# Edits to a nanobody against a Propionibacterium ImmA/IrrE family metallo-endopeptidase

## The starting design

The starting design is a nanobody (VHH) modelled with all three CDRs against an ImmA/IrrE family metallo-endopeptidase from Propionibacterium. Structures and outcomes here are computed, and none has been checked by experiment. Residues are numbered sequentially along each chain, without an antibody numbering scheme.

Target sequence: MHLDDERWAVELAVLPGAQAGRVDWARHAVVVDRRLSQVQRRCTVAHELVHVERGPVPDDPWLRTREERAVEAEAARRLIELDALADALAWSDRPAEVAEELWVDVQLLGARVAGLSEGERAWLAERLGEE

Starting nanobody: QVQLVEYGGGSVQAGGYLRLSCVASGSTYDILSIGWYRQAPGKERELVASITLAGRTSYADSVKGRFTISRDNAKNTVYLQMNSLKPEDTAVYYCAAQLLSTFQYGYWGQGTQVTVSS

Folding the sequences together gives this model.
Amino acid sequence: MHLDDERWAVELAVLPGAQAGRVDWARHAVVVDRRLSQVQRRCTVAHELVHVERGPVPDDPWLRTREERAVEAEAARRLIELDALADALAWSDRPAEVAEELWVDVQLLGARVAGLSEGERAWLAERLGEE
Amino acid sequence: QVQLVEYGGGSVQAGGYLRLSCVASGSTYDILSIGWYRQAPGKERELVASITLAGRTSYADSVKGRFTISRDNAKNTVYLQMNSLKPEDTAVYYCAAQLLSTFQYGYWGQGTQVTVSS
Repeated sequence: MHLDDERWAVELAVLPGAQAGRVDWARHAVVVDRRLSQVQRRCTVAHELVHVERGPVPDDPWLRTREERAVEAEAARRLIELDALADALAWSDRPAEVAEELWVDVQLLGARVAGLSEGERAWLAERLGEE
Repeated sequence: QVQLVEYGGGSVQAGGYLRLSCVASGSTYDILSIGWYRQAPGKERELVASITLAGRTSYADSVKGRFTISRDNAKNTVYLQMNSLKPEDTAVYYCAAQLLSTFQYGYWGQGTQVTVSS
């Protein structure tokens, strides 16, 4: 993730409710809740950087939901390479342990596996079945 | 879709043995692991043993040292060798497939009865 382009900053603050992060377009800042764990912060920054690249989220709740899913799927692909996912799955089938090995939260791991194509699933099955 | 069929259940005396098999067919690329569950009357279904595509095994404490899970990839079959059987092992045994896409057990066999007499 690159923040040096376009003068964007990452800031820590206490955010309202359960909000983990947000993009402040006027200030060119990604704001992340300072109470997050290191791994939660990593996942949140990646998610918000994808928002920065894609532009403001639509106001319509239906379109907003679709956009949030697309952003999370892209952030998951950036943080979790397919070969790294295969290596983690080789030693554990428990999502918490797989997420810990990949240094992501379980939600982002869920987004990664949900977004696997048929070809990627076949590749993983063949690789894991080798040994 | 994945289909699972169990074989090998039956009645044995305490101290005896049985070998269960679970044959998988259909979209087997979706399977991350195969698990054996059991459910005794009036009890909740419990995971007994599991084996992943990579061959990693896991066992419930109550069966460690007595049960062995294994797989034959050529036959898409997972086996549960049950030795030193006890009356407490009496249950319906189910084969279940953990899906890659969800990490959840999404497909189940019909079950096979195992009865261990005193």

In CDR1, Y29 rests on target A122, D30 forms a salt bridge with target R121, and L32 lies against target L89 and D93. In CDR2, T52 meets target D93, L53 covers target A125 and L128, and A54 sits on target A90. Binder R56 lies along target W91 and hydrogen-bonds to its backbone. In CDR3, Q98 hydrogen-bonds to the backbone of target D93, L100 leans on target R121, and F103 nestles among target L89, D93, P95, L109 and V113.

Each variant is made from, and compared with, the baseline: the best design so far, initially this one.

## D30Y

D30Y, in CDR1, is predicted to destabilize the complex. The aspartate pairs with target R121, whereas the variant has no reliably modelled position on the target. Tyrosine removes the charge and adds a bulky ring, and this edit alone cannot separate the two effects.

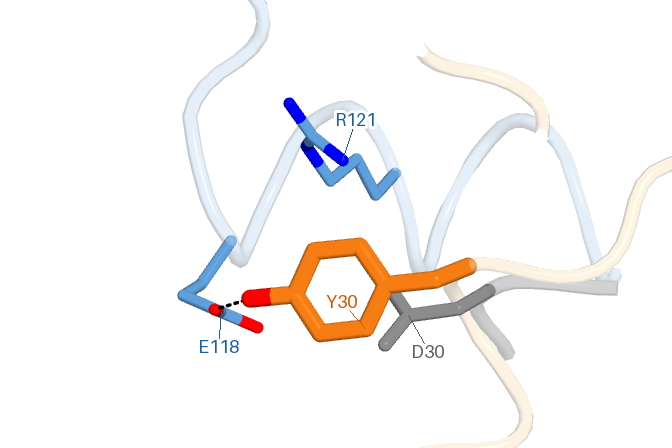
D30Y near target E118 and R121, with the old side chain gray, the new one orange and target residues blue. Only one of the repeated predictions is pictured each time, with dashes for its possible hydrogen bonds; only those that persist from model to model count as bonds in the text.

## T52K and L53I

Together, the CDR2 edits T52K and L53I are predicted to be very harmful. In the baseline, T52 touches target D93 and L53 lies on helical target residues A125 and L128; the variant's placement is uncertain. Lysine may be too long for its site, or isoleucine's branch near the backbone may fit the helix poorly.

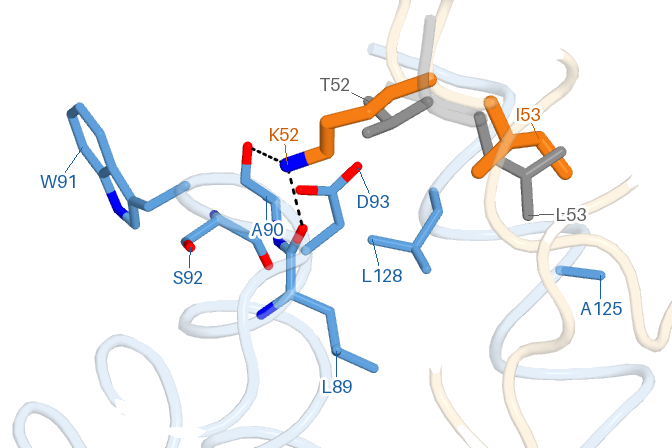
T52K and L53I with target L89 through D93, A125 and L128.

## F103Y

For F103Y, in CDR3, the predicted effect is strongly negative. Phenylalanine occupies a largely nonpolar patch formed by target L89, P95, L109 and V113, with D93 alongside. Tyrosine adds only a hydroxyl, yet no dependable arrangement emerges. The patch plausibly offers that group neither room nor a hydrogen-bond partner.

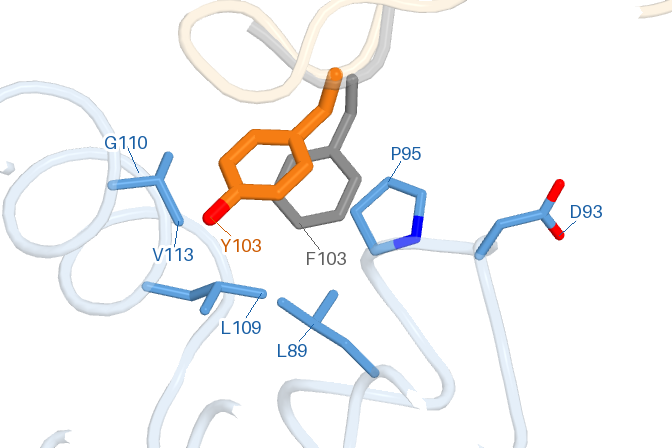
F103Y overlaid on the baseline pose, among target L89, D93, P95, L109 and V113.

## Y29F

With Y29F in CDR1, the nanobody is predicted to bind more weakly. The tyrosine rests on target A122, and the variant cannot be placed with confidence. Phenylalanine keeps the ring, so the contacts do not explain the loss, though a polar group may suit this position.

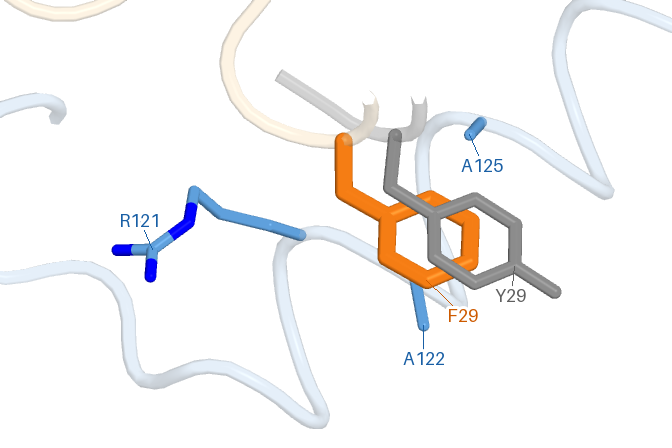
Y29F beside target R121, A122 and A125.

## T52R

The CDR2 edit T52R is predicted to be harmful. Threonine sits against target D93, and arginine could in principle form a salt bridge there, but the variant finds no well-defined binding position. A long side chain probably does not fit so close to the target loop, even with a complementary charge.

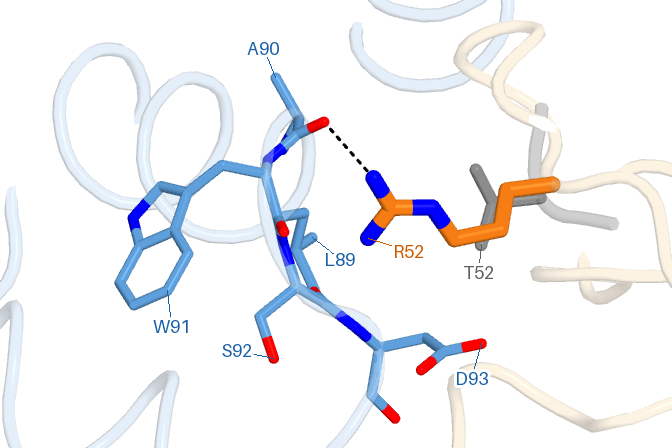
T52R next to target L89 through D93.

## L32E and T52Y

Combining L32E in CDR1 with T52Y in CDR2 is predicted to destabilize the complex greatly. Both original residues touch target D93, and L32 also meets target L89; the new contacts cannot be established. Glutamate would bring like charge toward D93 and tyrosine could crowd it, so either edit may be responsible.

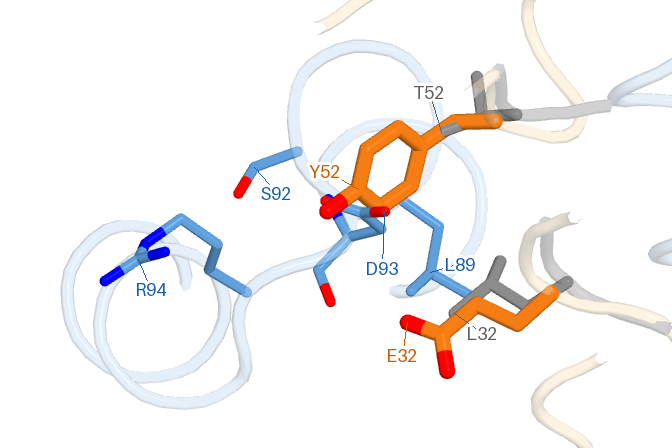
L32E and T52Y overlaid on the baseline pose, with target L89, S92, D93 and R94.

## S50R

S50R, in CDR2, is predicted to be harmless but brings no clear gain. Serine only grazes target D93. Arginine forms a salt bridge with it, but also approaches the positive charge of target R94, so attraction and repulsion may cancel. The baseline keeps S50.

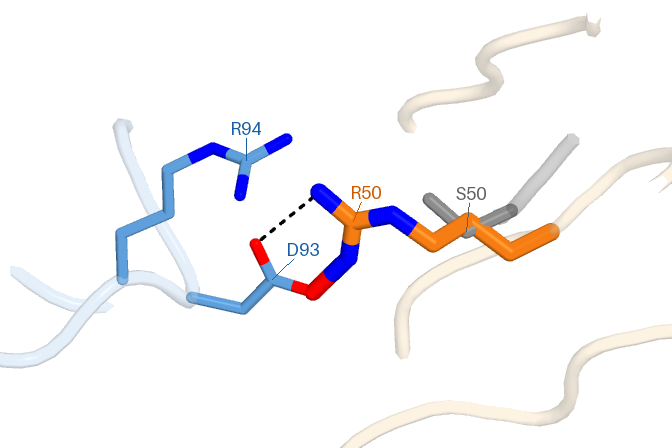
S50R with target D93 and R94.

## A54L

A54L, in CDR2, has a large negative predicted effect. Alanine's methyl group sits directly on target A90, and with leucine the model settles on no trustworthy placement. Two alanines in contact suggest a close approach that a larger side chain would force apart.

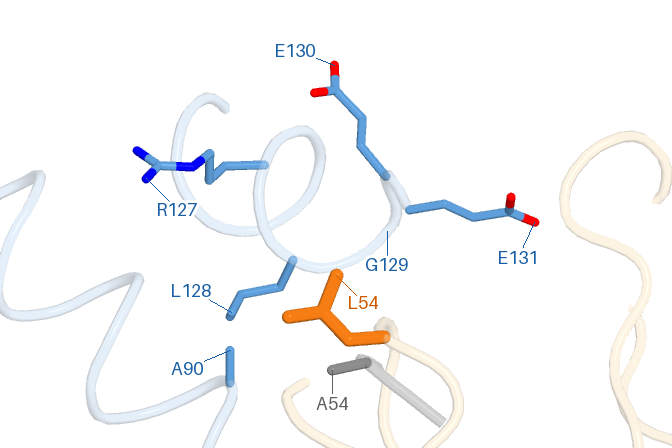
A54L near target A90 and R127 through E131.

## L32D and F103L

A variant carrying L32D in CDR1 and F103L in CDR3 is predicted to bind much more weakly. Both original side chains contact target L89 and D93, and the variant's orientation is unresolved. Aspartate may repel D93, while leucine may underfill the patch that holds the phenyl ring. Their shares of the loss are unknown.

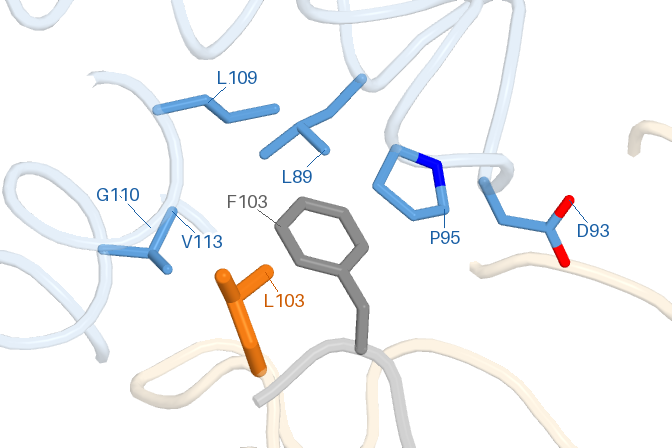
F103L overlaid on the baseline pose, among target L89, D93, P95, L109 and V113.

## L53R and S58D

In CDR2, the pair L53R and S58D is predicted to stabilize the complex. Arginine keeps leucine's contacts with target A125 and L128 and extends to G129, its hydrocarbon stem apparently standing in for leucine. Neither serine nor aspartate at binder position 58 holds a steady contact in this comparison. The gain belongs to the pair, and both edits enter the baseline.

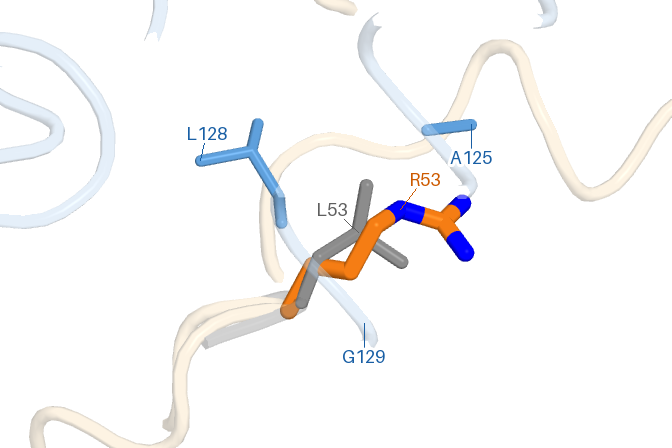
L53R along target A125, L128 and G129.

## D30N

D30N, in CDR1, is predicted to be helpful. In the current baseline, D30 has lost its salt bridge and only brushes target R121, whereas asparagine rests against that residue. Read alongside D30Y, this suggests that a compact polar side chain matters more here than negative charge. N30 is carried forward.

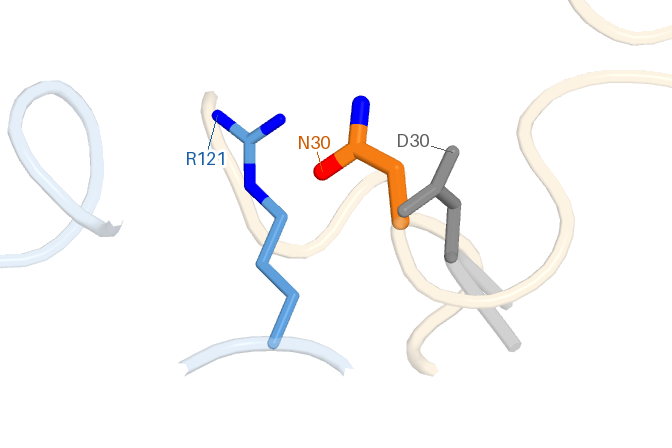
D30N against target R121.

## G55R

The predicted effect of G55R, in CDR2, is positive. Glycine has only a glancing contact with target E131, and arginine lightly touches both G129 and E131. Attraction to the target's acidic C-terminal end may contribute, although such faint contacts leave the reason uncertain. The baseline takes on R55.

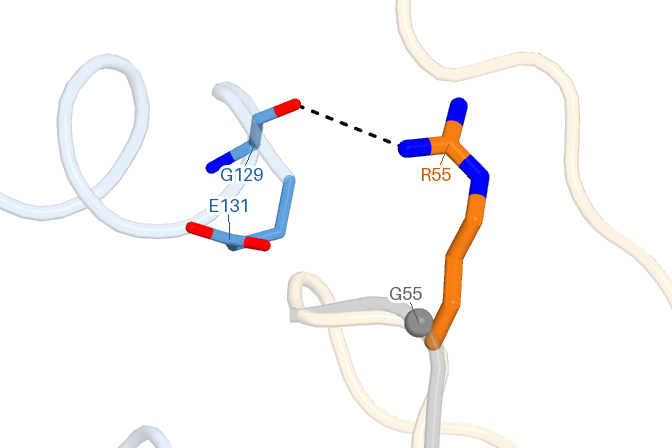
G55R near target G129 and E131.

## F103M

F103M, in CDR3, is predicted to be severely destabilizing. Phenylalanine here contacts target L89, P95, L109 and V113, while the methionine variant lacks a credible docked position. Methionine is nonpolar but narrow and flexible. Together with the tyrosine result, this suggests that the patch prefers a flat, wholly nonpolar ring.

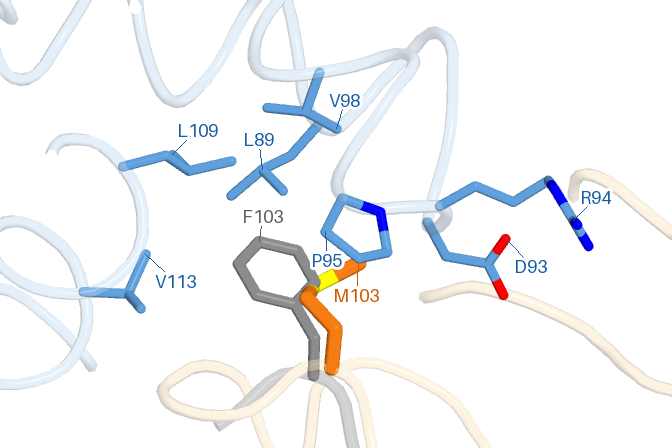
F103M overlaid on the baseline pose, with target L89, P95, V98, L109 and V113.

## Y29D and T52S

With Y29D in CDR1 and T52S in CDR2, the nanobody is predicted to bind more tightly. Y29 by now lies against target R121, A122 and A125, and aspartate retains the two alanines. Serine touches target D93 more lightly than threonine does.

Elsewhere, binder S33 gains a hydrogen bond to D93, binder L100 reaches target L124, and binder D58 comes near the like charge of D93. The smaller side chains may let the loops settle differently, but neither edit is tested alone. Both are carried forward.

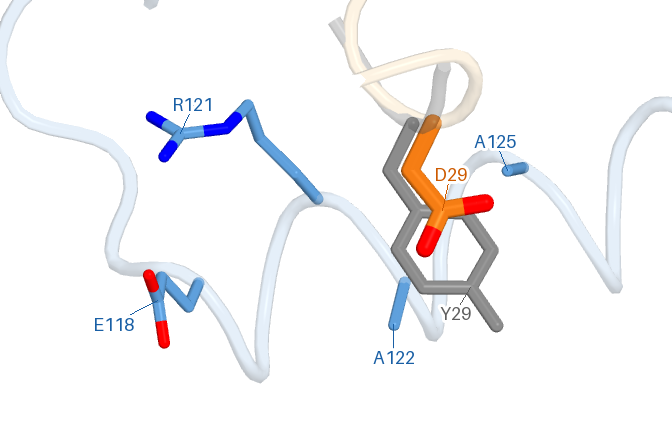
Y29D beside target E118, R121, A122 and A125.

## L32V and S33R

The neighboring CDR1 edits L32V and S33R are predicted to do substantial harm. In the baseline, L32 lies on target L89 and D93, and S33 hydrogen-bonds to D93; the variant yields no reliable interface. Valine may fall short of L89, or arginine may be too large for the serine's place.

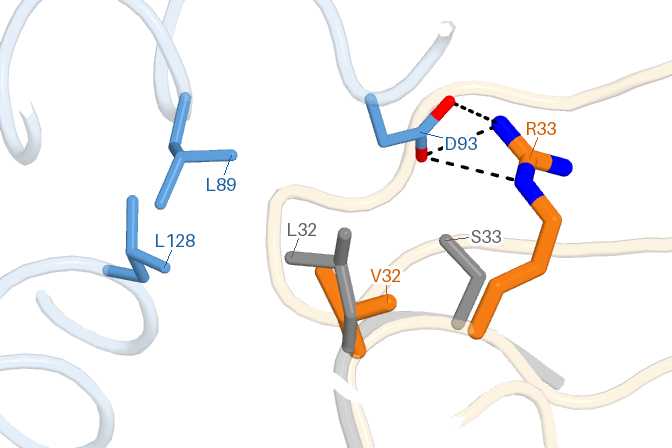
L32V and S33R with target L89, D93 and L128.

## R55K

R55K, in CDR2, leaves predicted binding about the same. In this baseline the arginine hydrogen-bonds to the backbone of target G129, whereas lysine makes no lasting contact. That bond therefore seems dispensable, and the shared positive charge may be what counts. R55 stays.

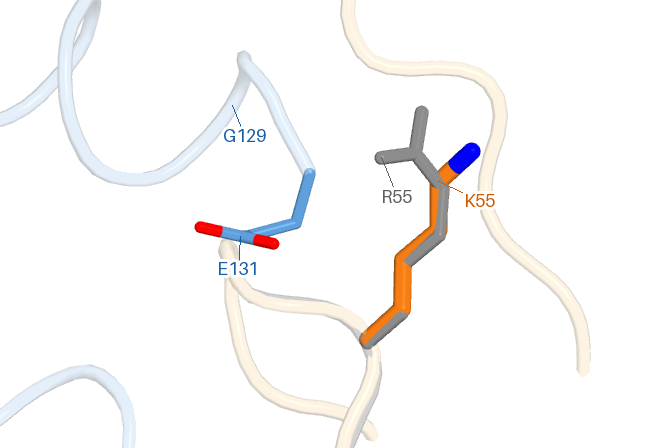
R55K near target G129 and E131.

## S52N

For S52N, in CDR2, the predicted effect is sharply negative. Serine skims target D93, while asparagine makes faint contacts with L89, A90 and D93, and binder R55 loses its hydrogen bond to target G129. Since R55K gives up that bond at no clear cost, crowding that shifts CDR2 is the likelier cause. This fits the losses in every variant with a residue larger than threonine here.

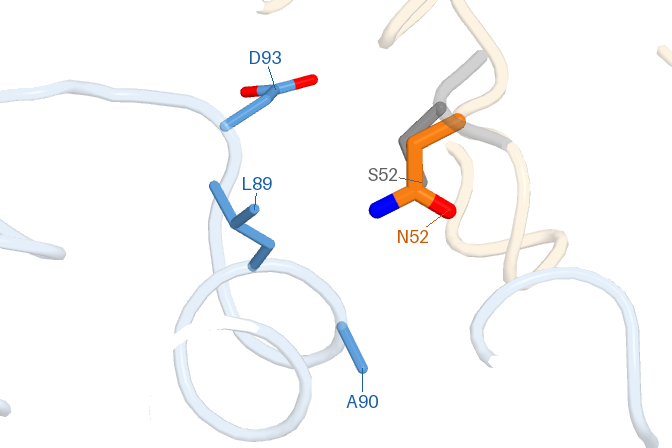
S52N beside target L89, A90 and D93.

## R53L and D58S

R53L and D58S, which restore two starting residues in CDR2, are predicted to destabilize the complex. Leucine touches target A125 and L128 just as arginine does. Binder D58, though close to target D93, now forms a salt bridge with target R94, and serine gives up both interactions. Binder D29 also loses contact with target A122 and A125. The lost bridge may matter, but the edits again come as a pair, and the baseline retains both R53 and D58.

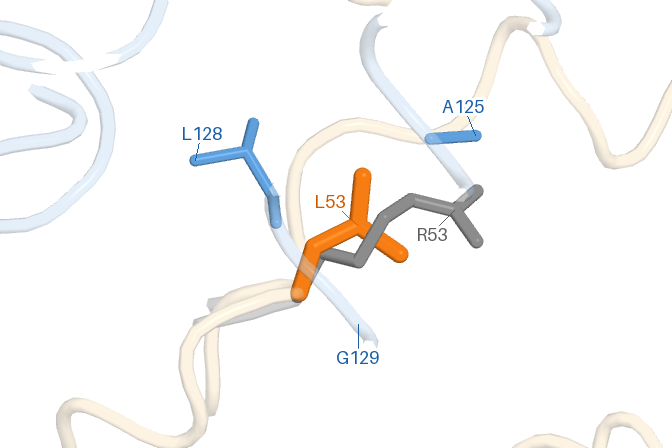
R53L along target A125, L128 and G129.

## The final design

The best design overall carries Y29D, D30N, T52S, L53R, G55R and S58D. It is predicted to bind far more tightly than the starting design, and its interface is modelled with confidence.

Final nanobody: QVQLVEYGGGSVQAGGYLRLSCVASGSTDNILSIGWYRQAPGKERELVASISRARRTDYADSVKGRFTISRDNAKNTVYLQMNSLKPEDTAVYYCAAQLLSTFQYGYWGQGTQVTVSS

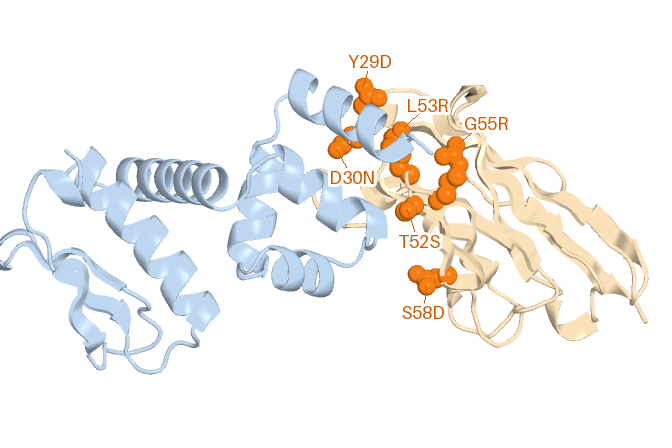
The whole final complex, with the target pale blue, the binder pale orange and side chains that differ from the start as orange spheres.

## What the target wants from a binder

The predictions favor phenylalanine at binder position 103, against target L89, P95, L109 and V113; tyrosine and methionine are both poor substitutes. They also favor keeping L32 on target L89 and D93, although its replacements all come with a second edit.

Near target A90 and D93, the models prefer small side chains: alanine at binder position 54 and serine or threonine at 52. Hydrogen bonds from binder S33 to target D93, Q98 to the D93 backbone and R56 to the W91 backbone complete this region, though their individual worth is untested.

Along the target's R121 to G129 helix, the favored design uses compact polar residues at binder positions 29 and 30, with L100 against target L116 and L124. It pairs arginine at 53, on the helix, with aspartate at 58, facing target R94. Arginine or lysine suits position 55, near the acidic chain end.

The predictions argue against bulk at binder positions 30, 52 and 54, and against trading away the phenyl ring at 103. They also give no reason to aim a positive charge at target D93: from position 52 it probably lacks room, and from position 50 it also meets target R94.